Side-chain edits in a minibinder against a Nonomuraea DUF6197 protein

The target was a DUF6197 family protein from Nonomuraea, and the sequence used may be just one domain of it.

Target sequence: MITDTTDLTLTPAAAALAVADLIERQGLARDHYYDRDHPLPPRQAPLCLLGAIAAVCGYPPDAWAYDADARTPSWRLALDTADALIDWLALDHDEAYTESLGRWSDERDATTVAAELRDFATGVLSS

Its site was mostly helical and drew on three stretches of the chain: T9 to R25, D80 to H93, and R118 to S127. These offered nonpolar residues such as A13, A14, L17, W88 and L125 alongside charged ones such as D21, E24 and R118.

The starting binder, 92 residues long: SREERRRGRGYGKLSSEDYKSILLYVIAALNNSDSPPGAEEYLTILKLALESMKKKLGYSKEELIEIVEKIFEENKLSVELEDKVIKIIEEL

In silico complex, binder last:
Amino acid sequence: MITDTTDLTLTPAAAALAVADLIERQGLARDHYYDRDHPLPPRQAPLCLLGAIAAVCGYPPDAWAYDADARTPSWRLALDTADALIDWLALDHDEAYTESLGRWSDERDATTVAAELRDFATGVLSS
Amino acid sequence: SREERRRGRGYGKLSSEDYKSILLYVIAALNNSDSPPGAEEYLTILKLALESMKKKLGYSKEELIEIVEKIFEENKLSVELEDKVIKIIEEL
Repeated sequence: MITDTTDLTLTPAAAALAVADLIERQGLARDHYYDRDHPLPPRQAPLCLLGAIAAVCGYPPDAWAYDADARTPSWRLALDTADALIDWLALDHDEAYTESLGRWSDERDATTVAAELRDFATGVLSS
Repeated sequence: SREERRRGRGYGKLSSEDYKSILLYVIAALNNSDSPPGAEEYLTILKLALESMKKKLGYSKEELIEIVEKIFEENKLSVELEDKVIKIIEEL
């Protein structure tokens, strides 16, 4: 079991590793932040990429749909991680996250998404 | 291409705190052995992070060992894994 990371000051690279692990463990949801038909609470269900980023940062998977407080360090990490991934994947920063990262992950399986997240972390370390 | 995106300006220079965050997560993942990518991939990431701290931020091997020992002590992680990580540092 990975120790409780909610007390850590994570960076986008570390968050991406945690998201990759979470997605491989729980599965990748498509078209929704989490699998709404799953019997467990949302954070323990299959998650989309955006939902998993929120969950790693300690938020409900659907926090992207609310006016989450961007002033908190935890939500700032979620935003920074999404933005860094958009840069890494050469996606369009002018689109909403659902139209960039959301669409990107909806078109792929969990293994592919997790591998790209780990490649992002490796690329950051190598740069 | 994928290589071009990886070489782009995602996040630039990592701080000492950024590296320590990555080290902590990766070491914790290795300690569980239940990590989806398995131990070999995370050992590779660990070695890359330590190499980068040494080459880019100028940490000595002794300083890296101190950082790792603190991570293991504060998080009560495996002595066996700690020995492996210290050996990796000694061979950098």

Each variant was made from the best design so far, which I call the reference, and compared with it. All structures and outcomes here were computed from predictions of the interface, and none was measured.

1. The first variant combined R5W and S35L. Binder R5, in helix 1, had rested on target W88 and hydrogen-bonded to its backbone, while loop residue S35 had no stable contact. The variant ranked about the same as the reference. Neither new side chain held on to the target, and binder E41 came near the like charge of target D119. The R5 contacts seemed dispensable, but neither edit was kept.

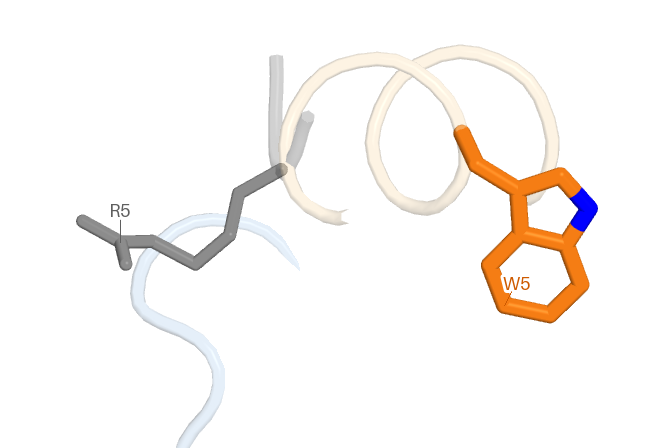
R5W, with the old binder overlaid on the new pose, the old side chain gray and the new one orange; target residues, blue in other close-ups, are too distant to appear. These views use one predicted model apiece and draw its polar contacts as dashes; the text follows the consensus of the predictions, so the two can differ.

2. L24I changed a helix 2 leucine that had lain against target L8. The ranking was essentially unchanged. The isoleucine only grazed target I2, which suggested that the L8 contact contributed little.

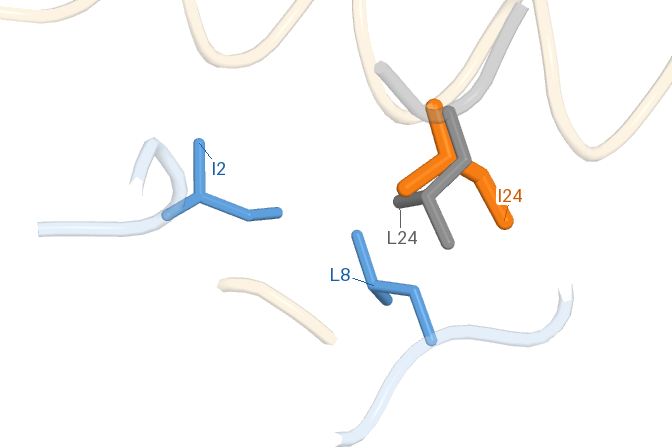
L24I beside target I2 and L8.

3. S21Y was paired with Y42W. Binder S21, in helix 2, had hydrogen-bonded to the backbone of target T9 and T11, and Y42, in helix 3, had both packed against and hydrogen-bonded to target D21 and R118. This variant ranked far worse. It could not be placed reliably on the target, so there were no new contacts to read. Both edits put larger groups where hydrogen bonds had been, and either could have been responsible.

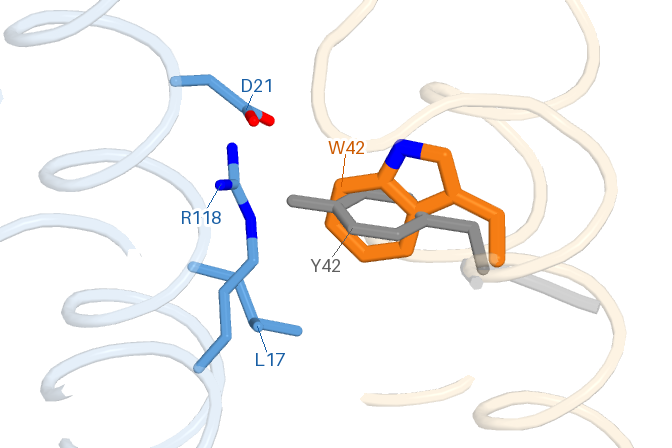
Y42W, overlaid on the reference pose, with target L17, D21 and R118.

4. I22W and I45W replaced two binder isoleucines: I22 in helix 2 had touched target A13 and L125, and I45 in helix 3 had touched target L17. The pair ranked far worse, and no trustworthy binding arrangement emerged. Two tryptophans were probably more than this nonpolar patch could accommodate, though their effects were not separated.

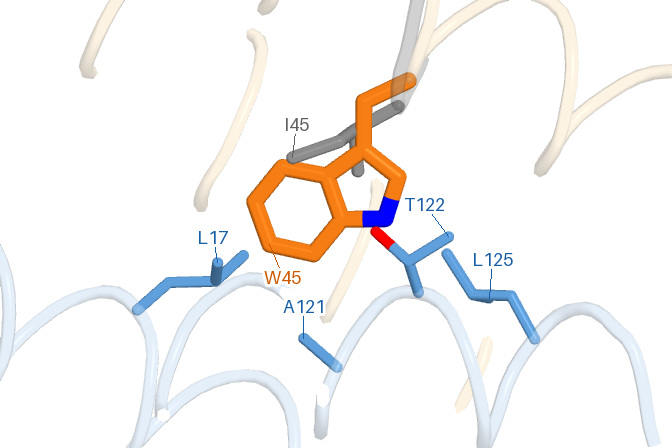
I45W, overlaid on the reference pose, with target L17, A121, T122 and L125.

5. A28N put an amide on helix 2, where alanine had made no lasting contact. It ranked level with the reference. The asparagine reached target I2, but an extra contact near the target's N-terminus apparently counted for little.

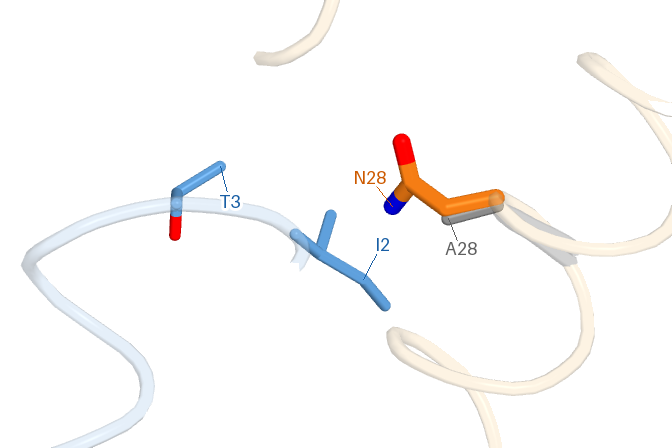
A28N with target I2 and T3.

6. D18E came together with Y42D. Binder D18, in helix 2, had leaned on target T11, and Y42 had bridged target D21 and R118. The result ranked far worse, with the binder's placement uncertain. Losing the ring and bringing a negative charge near target D21 was a plausible cause, although D18E could not be excluded.

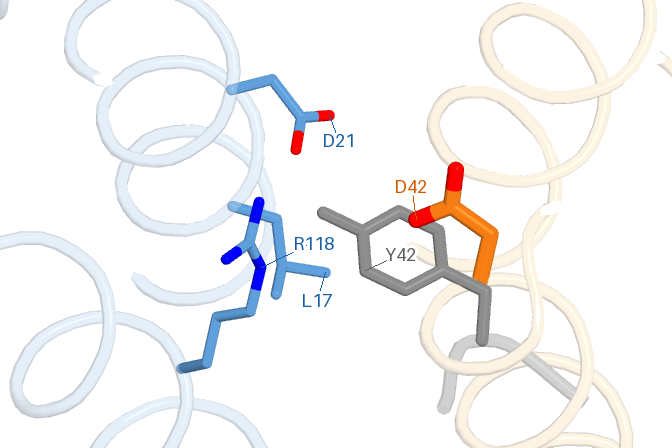
Y42D with target L17, D21 and R118.

7. This variant carried Y25F and A49W. Binder Y25, in helix 2, had contacted target I2, L17 and A18 and hydrogen-bonded to D21, while A49, in helix 3, had sat against target L125. It ranked far worse and gave no dependable pose. The missing hydroxyl, crowding by the tryptophan, or both might have been to blame.

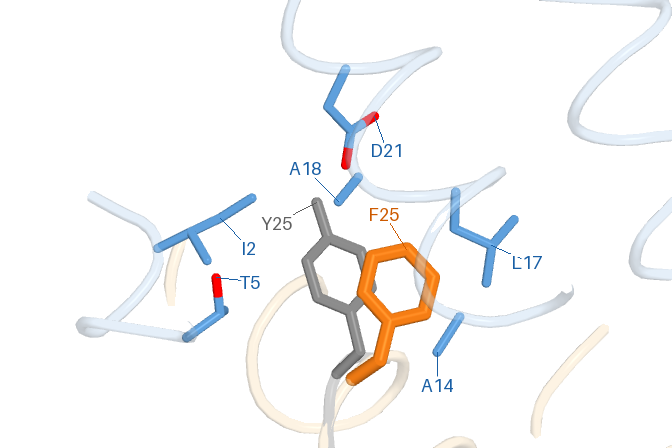
Y25F, overlaid on the reference pose, with target I2, T5, A14, L17, A18 and D21.

8. Y25F was then made alone, keeping the ring but removing the hydroxyl that had bonded to target D21. It too ranked far worse, again without a reliable pose. This edit was therefore enough to cause a large drop, leaving the effect of A49W unknown. The likely lesson was that a purely nonpolar ring suited this spot beside a carboxylate poorly.

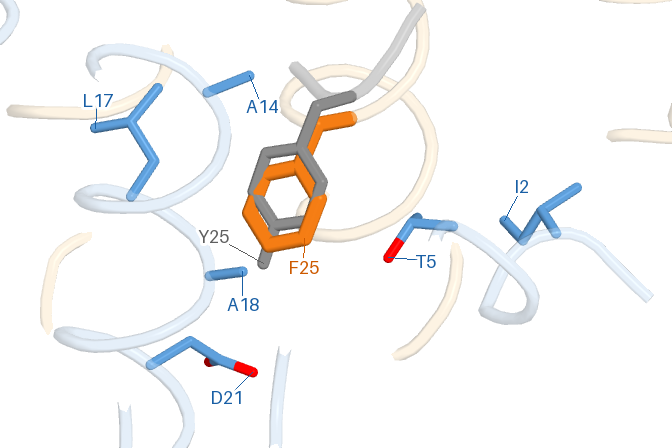
Y25F alone, with target residues including L17, A18 and D21.

9. I22A shortened the binder side chain that had met target A13 and L125. The ranking hardly moved. The alanine still touched L125, while binder L48 moved from target L125 to S126 and binder A49 lost its L125 contact. The patch seemed able to absorb a smaller residue by repacking.

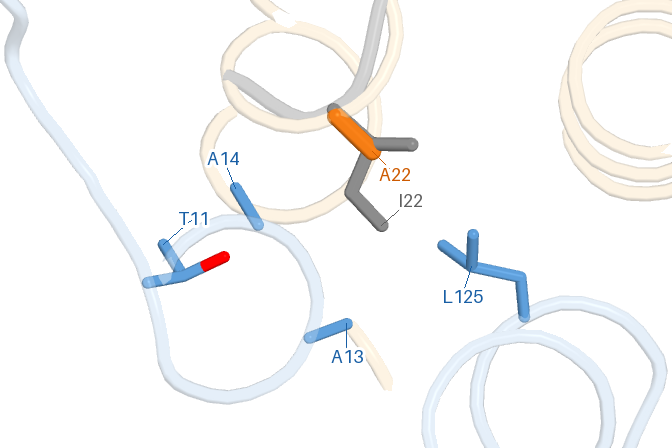
I22A with target T11, A13, A14 and L125.

10. L24N swapped the leucine next to target L8 for a polar residue. This variant ranked about even with the reference. The asparagine had no consistent partner on the target, further evidence that the position was peripheral.

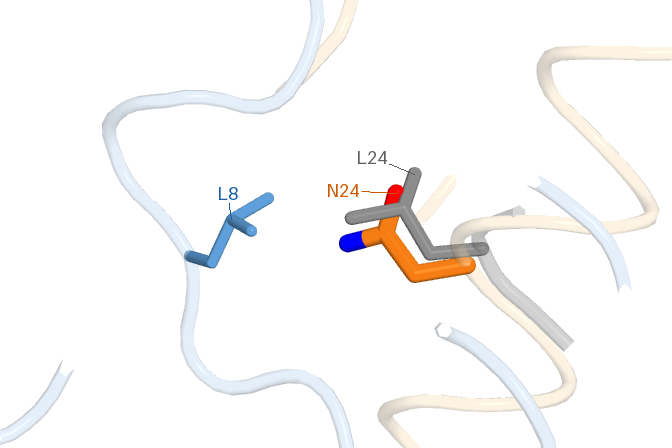
L24N with target L8.

11. L24F tried an aromatic ring in place of the same leucine and its contact with target L8. It ranked neither better nor worse. The ring kept that contact, but its added surface brought no evident benefit, and the starting design remained the reference.

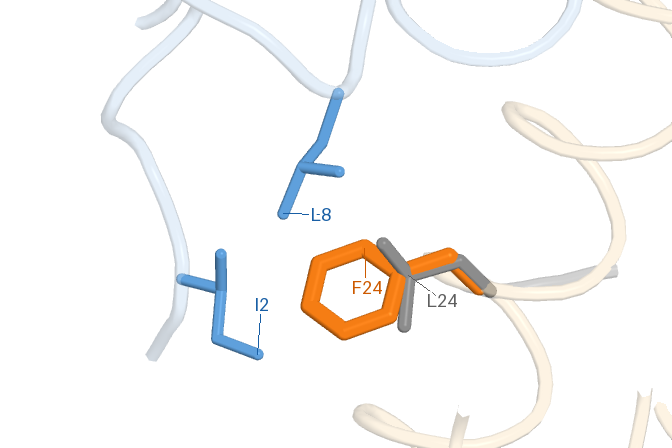
L24F with target I2 and L8.

12. I22L and A49V altered two binder residues that had shared target L125, with I22 also touching A13. Together they ranked worse. The new residues kept those partners and the leucine added target A14, so the contacts did not explain the decline. Altered branching or extra bulk may have strained the fit, but neither edit was tested alone.

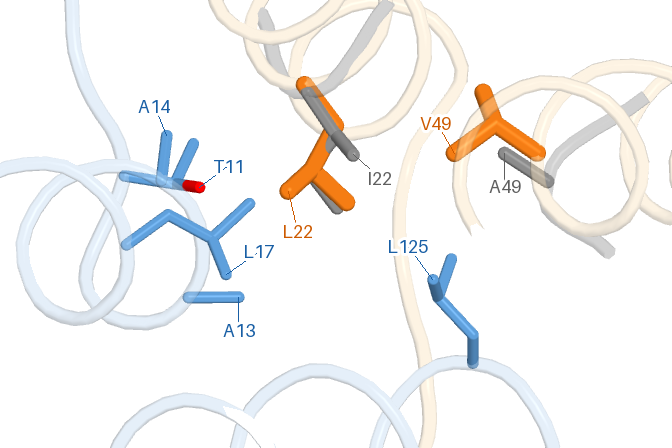
I22L and A49V with target T11, A13, A14, L17 and L125.

13. N32E was combined with L48A. Binder N32, in helix 2, had touched target M1, and L48, in helix 3, had lain against target L125. The combination ranked far worse, and its position on the target was unresolved. The alanine may have given up useful nonpolar packing, or the glutamate may have been unwelcome on an acidic target.

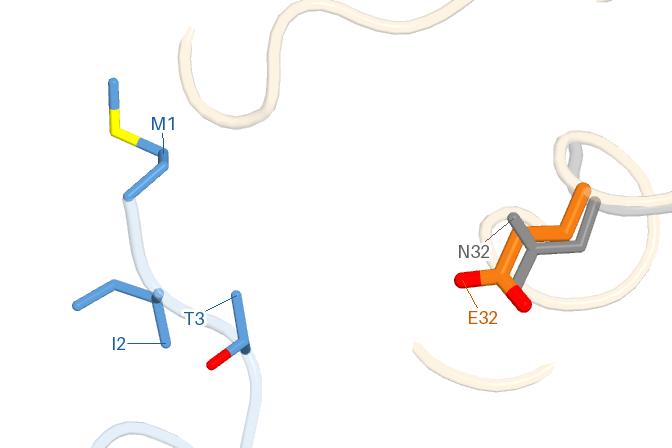
N32E with target M1, I2 and T3.

14. G38I added a side chain to helix 3, where glycine had had no regular contact with the target. It ranked better and became the reference. The isoleucine only brushed target E24 and R118, and the binder shifted its pose. Such light contacts hardly explained the gain, which may have come from the repositioning or from a steadier helix once the flexible glycine was gone.

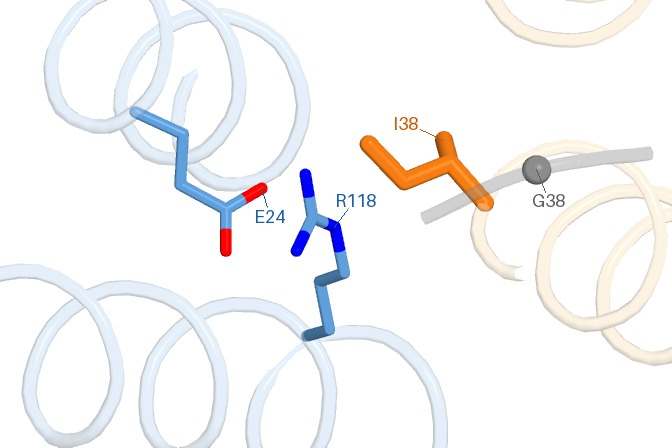
G38I with target E24 and R118.

15. R7E and Y25Q were made on top of G38I. Binder R7, in helix 1, had no persistent contact, while Y25 in this reference touched target T5, L17 and A18 and hydrogen-bonded to D21. The variant ranked better, and both edits were carried forward. E7 remained without a partner, and Q25 lay against target A14 and A18. Target D21 now took a hydrogen bond from binder N32 and touched binder A29, and binder E17 reached target T9. Binder Y42 lost its earlier packing and hydrogen bond with D21, and binder S52 lost its bond to the backbone of target L125. Unlike phenylalanine, the slimmer, polar glutamine may have let helix 2 settle so that D21 found another partner, though a contribution from R7E could not be ruled out.

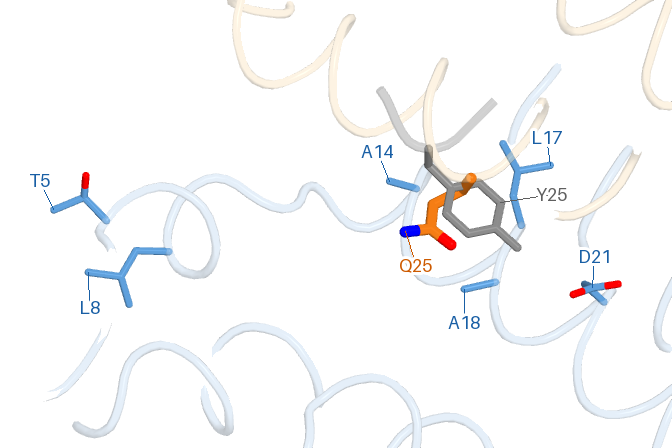
Y25Q with target T5, L8, A14, L17, A18 and D21.

16. I22M changed the isoleucine that by now sat among target T11, A13, A14 and L125. It ranked far worse than the reference and was dropped. The methionine touched target A13, A14, L17 and L125, but the pose moved, separating binder Y11 from target F120 and binder Y42 from target L17. The longer side chain probably pushed the binder out of register.

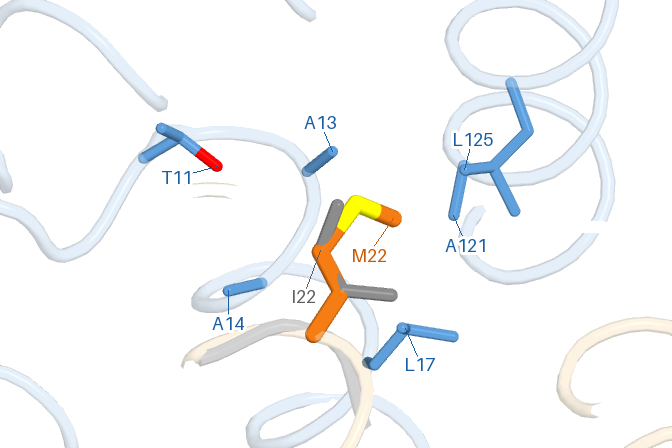
I22M with target T11, A13, A14, L17, A121 and L125.

The best design overall was variant 15, carrying R7E, Y25Q and G38I. It ranked far better than the start, and its interface was predicted with confidence.

Final sequence: SREERREGRGYGKLSSEDYKSILLQVIAALNNSDSPPIAEEYLTILKLALESMKKKLGYSKEELIEIVEKIFEENKLSVELEDKVIKIIEEL

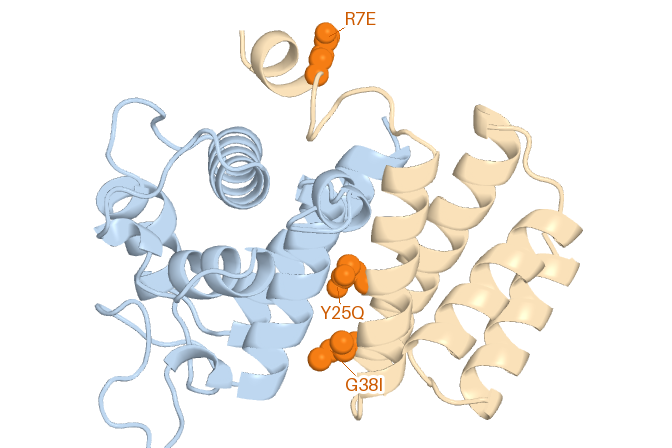
The final complex, with the target pale blue, the binder pale orange and the side chains changed by R7E, Y25Q and G38I as orange spheres.

The predictions favored a binder whose helices 2 and 3 covered the nonpolar patch of target A13, A14, L17 and L125 with aliphatic side chains, namely I22, I45, L48 and A49. Binder Y19 also met L125, and loop residues Y11 and L14 extended the cover to target W88, F120 and V124. Position 22 did best with isoleucine and tolerated alanine in the starting design. Methionine there was disfavored, as were the pairs I22L with A49V and I22W with I45W.

Around target D21 and R118, the predictions favored hydrogen-bonding partners. In the final design, binder N32 bonded to D21, Y42 bonded to R118 and the backbone of D21, and E41 formed a salt bridge with R118. Every variant replacing N32 or Y42 ranked far worse, though each carried a second edit. Position 25 suited a side chain with a polar tip, either tyrosine or, alongside R7E, glutamine, and phenylalanine was the residue to avoid. Isoleucine was preferred to glycine at 38, whereas the edits at binder positions 5, 24, 28 and 35 made little difference.